Designing a helical minibinder against UPF0122 protein BM613_09180

A surface that mixes greasy and charged side chains sets a binder two tasks: covering the hydrocarbon, and leaving the charges with water or a suitable partner. The site considered here, on UPF0122 protein BM613_09180 from Sulfoacidibacillus, was such a surface, and the starting binder met it with two helices in a chain of 69 residues. All structures and binding effects below were computed, not measured, and may be mistaken.

Target sequence: MNAPWNTLETHLLFDYYGALLTERQQKVLAMRLFDDLSLTEVAQELEITRQAVHDLFHRTVEQLKDYEQKLGLIAADRRRKKILDELIERLRKEFSVTEEILEALRDVMQG

Starting binder: MARYARLSRRWRRVIALIRRIIARLRRAARRIASSSGSSSSSSAREQYREYTRMIIVLEKALAELEALA

This is the structural model for those sequences.
């Protein structure tokens, strides 16, 4: 069981939808997720109560989940990656493809 | 929004690459089909079948990726 606030899902949500958040929301998430600051440390930085940080973080994560429920960008990207991974595996397994072709497909996926 | 634009460009590049591979395979298959003289070698026939099977697999993946666009 991972820490409830610093999960892969929360990082992905922030990565895909963080630009839609207010500056304050972005700060809270970045401090919690990337800097791993405690609620108390974030509260000190933002000059609000520890409870206010907790509430803001929770509401912000729920807002990000709602964006994904409505837009599905993470889900779509996962499906595309799965399709490409399966294509690469099938090409490698079933055909005498050149390593050049496989490397080209892998390289585009990295970025 | 910048993140989404970068992801969109990446998937456009993947689709373009798959299309280029298909085009090259089609040209290669056409060359084998048109260059057969009095008889095709078993190597040429196998290569033609491999290229055409590969095109089918690539076109299926392409269609699935495009349906998500």

Every swap was made in the binder. Each trial was built on and compared with the reference, the best design up to that point.

Trial 1. The swaps were W11→L, E50→I and A61→I. In the first helix, W11 had hydrogen-bonded to target D77 and lain against R80, K81, L84 and M109. In the second, E50 had touched target F95 and hydrogen-bonded to the S96 backbone, while A61 had met target L87. The variant was predicted to bind far more weakly, with no reliable placement on the target. Lost hydrogen bonds or crowding at position 61 could have been responsible.

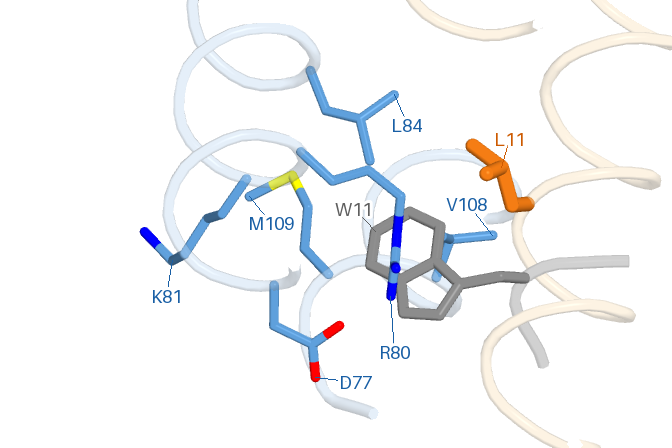
W11→L is shown with target D77, R80, L84 and M109, with the old side chain gray, the new one orange and target residues blue. Throughout, dashed lines are the polar contacts of just the one model drawn; only those that persist from model to model count as bonds in the text.

Trial 2. L68→I altered a residue just beyond the second helix that had rested against target R79 and R80, with a backbone hydrogen bond to R80. Predicted binding became tighter, and this design became the reference. Isoleucine lost the hydrogen bond but kept both neighbors and added target A76. Its branch, closer to the backbone, probably fitted this patch better.

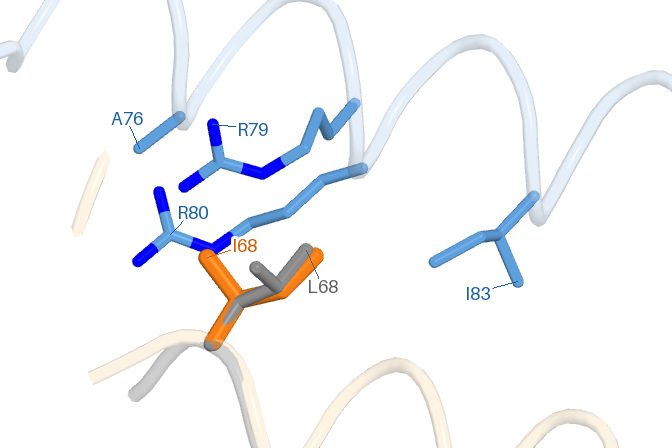
L68→I is shown with target A76, R79, R80 and I83.

Trial 3. R3→N, Y4→F and R10→K all fell in the first helix. R3 had formed a salt bridge with target D15 and touched Y16, and Y4 had leaned on target L73. R10 had contacted target V108 and M109, hydrogen-bonding to the latter's backbone. Predicted binding was essentially unchanged, so the reference stayed. N3 hydrogen-bonded to target D15, F4 reached target Y16, Y17 and L73, and K10 only grazed its neighbors. Gains and losses may have canceled.

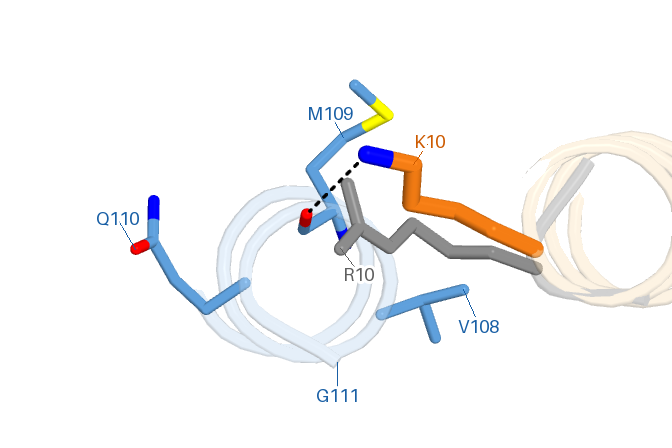
R10→K is shown with target V108 through G111.

Trial 4. R10→Q and R13→M replaced the arginine bonded to the target M109 backbone and another that only brushed target V108. The pair made no real difference to predicted binding and was dropped. Both new residues made only faint contact, suggesting that neither arginine was essential.

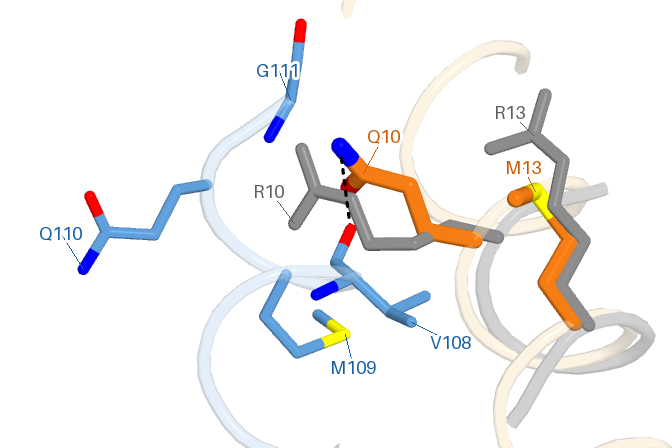
R10→Q and R13→M are shown with target V108 through G111.

Trial 5. L58→F enlarged a second-helix residue that had sat against target L87. The design was predicted to bind about as tightly as the reference, which was kept. The ring touched both L87 and L91 of the target, so there seemed to be room for it, although extra contact alone brought no clear benefit.

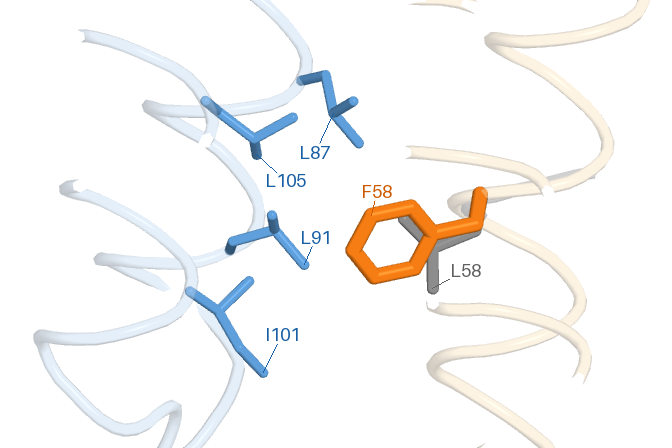
L58→F is shown with target L87, L91, I101 and L105.

Trial 6. R3→H and W11→D replaced the salt-bridge partner of target D15 and the ring lying across target R80, K81, L84 and M109. This variant was predicted to bind more weakly and was discarded. H3 found no lasting contact, while binder D11 and R10 formed salt bridges with target R80 and D77, respectively. These pairs probably could not make up for the lost tryptophan surface, though the swap at position 3 may also have cost something.

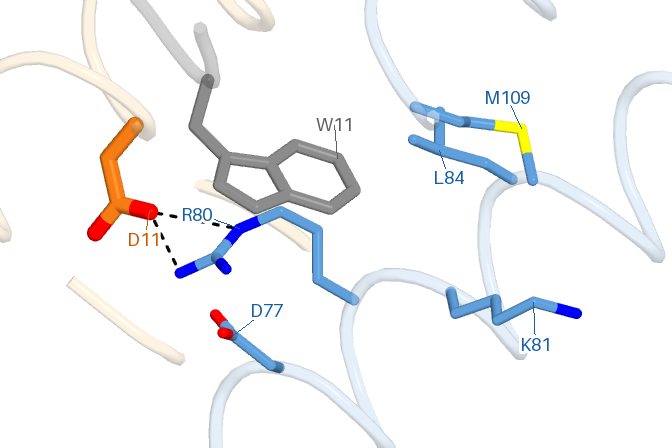
W11→D is shown with target D77, R80, K81, L84 and M109.

Trial 7. Y4→A trimmed the side chain on target L73, and L58→F again enlarged the one on target L87. Predicted binding held level, leaving the reference in place. A4 scarcely reached the target, whereas F58 met target L87, L91 and I101. Either the tyrosine mattered little or the new ring offset its loss.

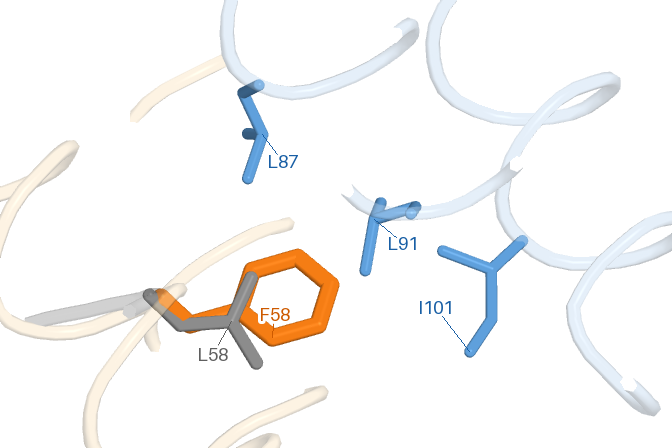
L58→F is shown with target L87, L91 and I101.

Trial 8. The swaps were A2→S, Y4→P and R10→L. A2 had lacked a steady contact, Y4 had touched target L73, and R10 had met target V108 and M109. Together they gave tighter predicted binding and a new reference. S2 stayed free, P4 nestled against target Y16 and L73, and L10 lay on target M109 without the former hydrogen bond. Binder L17 also gained target V108. Proline is often comfortable in a helix's first turn, and leucine suits a methionine neighbor, but no single swap could be credited.

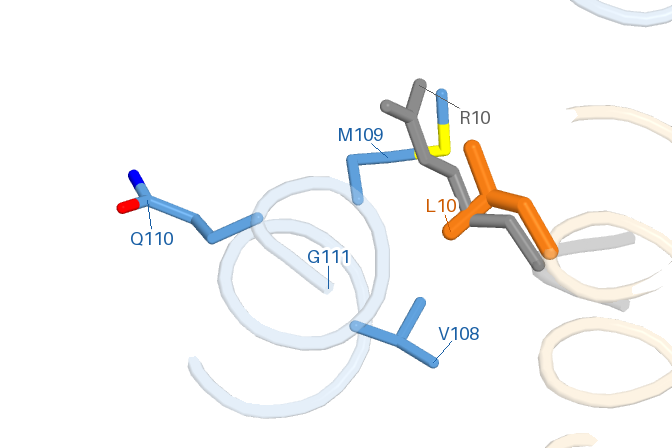
R10→L is shown with target V108 through G111.

Trial 9. I18→N put an amide in the first helix where isoleucine had touched target L87. Predicted binding was far weaker, and the swap was rejected. N18 hardly reached that leucine, and binder L17 and M54 lost target V108 and T98, respectively. A polar group in this greasy setting probably disturbed the packing around it, perhaps including that between the binder's own helices.

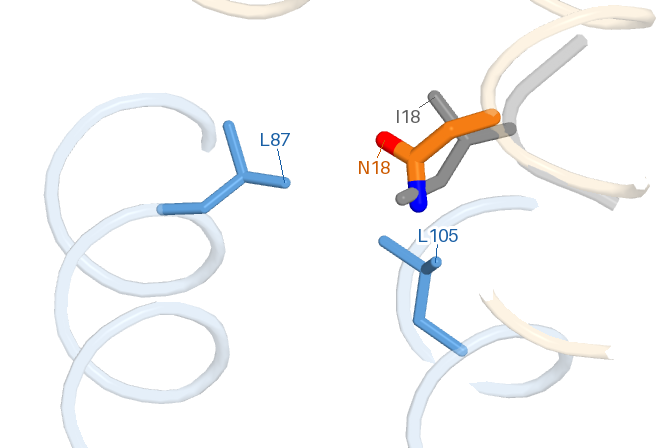
I18→N is shown with target L87 and L105.

Trial 10. L17→M and L58→N changed one leucine lying on target A104, L105 and V108 and another on target L87. The result was predicted to bind far more weakly, and no dependable complex emerged. Burying asparagine among leucines was the likelier problem, since it would give up water without gaining a partner, but the methionine could not be cleared.

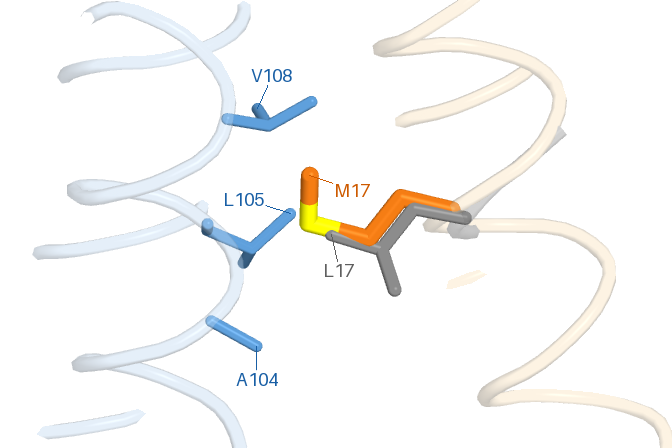
L17→M, laid onto the earlier design's pose, is shown with target A104, L105 and V108.

Trial 11. P4→F and W11→K replaced the proline on target Y16 and L73 and the tryptophan bonded to target D77. Far weaker binding was predicted, again without a trustworthy arrangement. Phenylalanine at position 4 had been tolerated in trial 3, so suspicion fell on the lysine, which lacked a broad ring and would have brought positive charge near target R80 and K81.

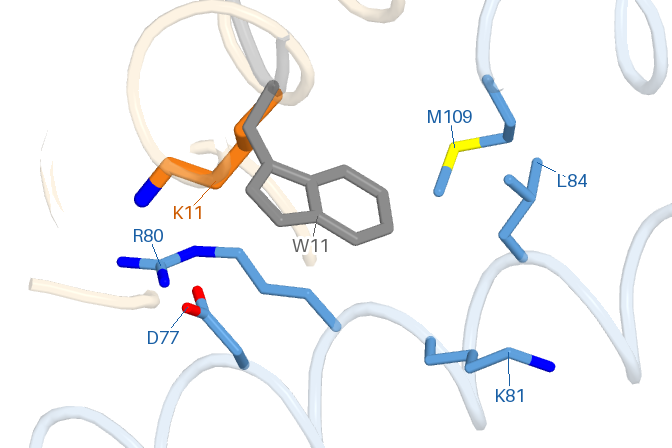
W11→K, laid onto the earlier design's pose, is shown with target D77, R80, K81, L84 and M109.

Trial 12. L7→S shortened a residue touching target Y16 and D77, while L58→F revisited the contact with target L87. The combination was predicted to bind more tightly and took over as the reference. S7 hydrogen-bonded to target D77 as binder W11 gave up that bond, and F58 spanned target L87, L91, I101 and L105. Because L58→F had brought no gain in earlier trials, the benefit may have come from serine suiting the aspartate, or from the ring settling better in this altered design.

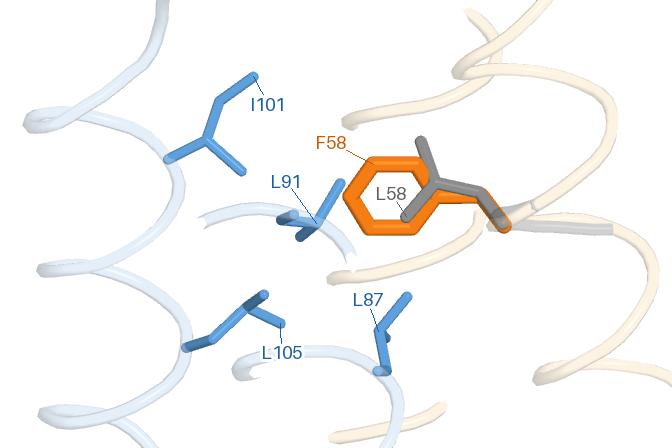
L58→F is shown with target L87, L91, I101 and L105.

Trial 13. The swaps were S39→A, E64→Q and A69→P. S39, in the connecting loop, had no regular contact, E64 had lain on target I83, and terminal A69 had skimmed target R80. Predicted binding stayed much the same, and none was kept. A39 remained free, Q64 retained target I83, and the P69 backbone hydrogen-bonded to target R80. Binder R53 also paired with target E94. These new polar contacts were perhaps too exposed to add much.

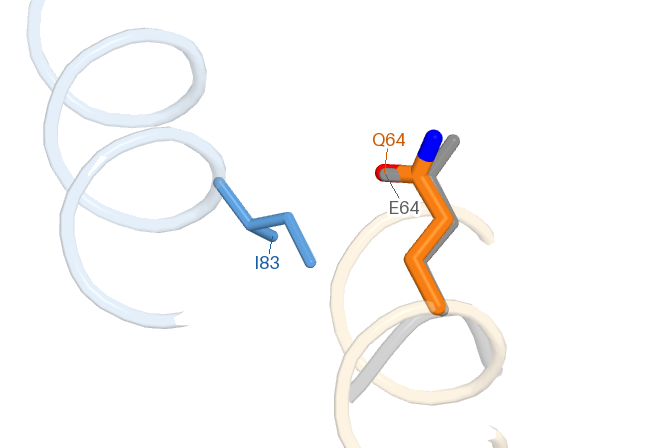
E64→Q is shown with target I83.

Trial 14. S36→P changed another loop residue with no steady contact, and E64→Q again altered the neighbor of target I83. The prediction was for similar binding, so the reference stood. P36 stayed clear and Q64 still touched target I83, suggesting that this contact did not need a charge.

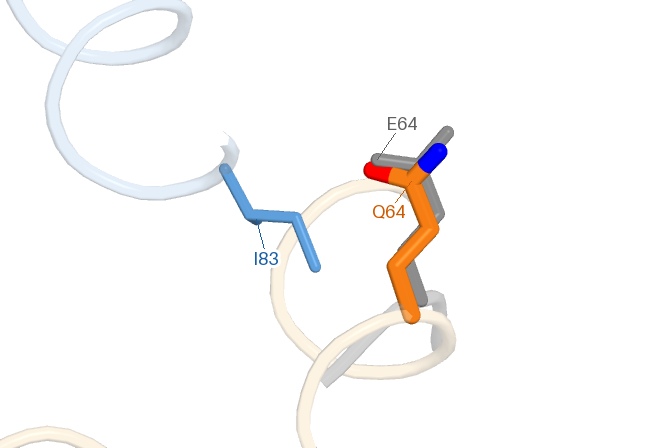
E64→Q is shown with target I83.

Trial 15. R13→Y, V14→I and E50→L were made together. R13 had grazed target V108 and G111, V14 had rested on target V108, and E50 had touched target F95 while hydrogen-bonding to S96. The design was predicted to bind far more weakly and was set aside. Y13 made no stable contact, I14 just reached target L84, and L50 met target F95 and I101 without hydrogen bonds. Binder L10 and W11 both lost target M109. The binder appeared to have shifted, possibly through added bulk at position 14 or loss of the polar anchor at 50.

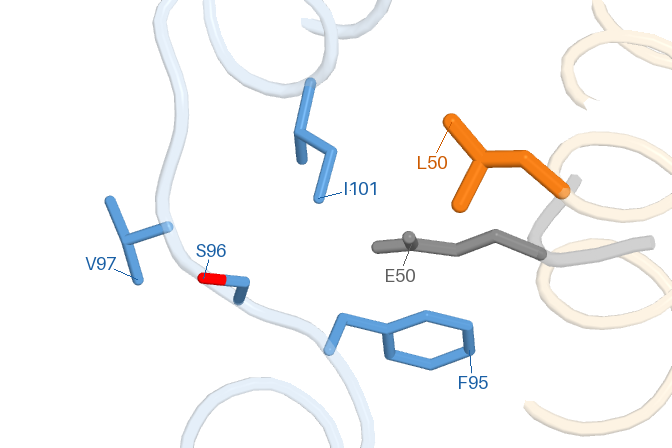
E50→L is shown with target F95, S96, V97 and I101.

Trial 16. R3→E and R24→Q replaced arginines that had formed salt bridges with target D15 and E100, respectively. Predicted binding was about the same, and the reference was retained. E3 still touched target D15 and Y16, while Q24 had no consistent partner. Even a charge reversal was tolerated, suggesting that these salt bridges contributed little.

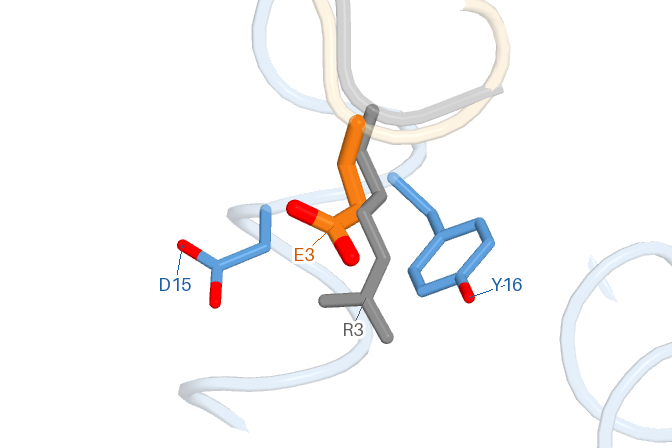
R3→E is shown with target D15 and Y16.

The best design was that of trial 12, carrying A2→S, Y4→P, L7→S, R10→L, L58→F and L68→I. It was predicted to bind far more tightly than the starting binder, with a confidently modelled interface.

Final binder: MSRPARSSRLWRRVIALIRRIIARLRRAARRIASSSGSSSSSSAREQYREYTRMIIVFEKALAELEAIA

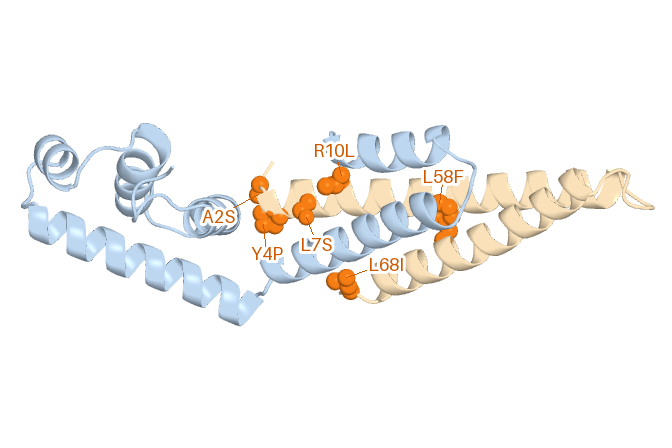
The final complex is shown with the target pale blue, the binder pale orange and side chains that differ from the start as orange spheres.

For this target, the predictions favored a nonpolar core over L84, L87, L91, I101, L105, V108 and M109. On the binder, that meant a broad ring at W11, aliphatic side chains at V14, L17 and I18, and leucine or phenylalanine at 58. Every variant lacking W11 fared worse, although each also carried other swaps. Nearer the edges, the predictions favored branched I68 against target A76, R79 and R80 and, as parts of combinations, compact P4, nonpolar L10 and hydrogen-bonding S7 beside target D77. Binder E50 seemed worth keeping as a polar partner for target S96.

The predictions argued against asparagine at binder position 18 and, less certainly, asparagine at 58, small or charged replacements at 11 and greasy ones at 50. The charges at binder positions 3, 24 and 64 appeared dispensable, and extra salt bridges did not stand in for well-fitted nonpolar packing.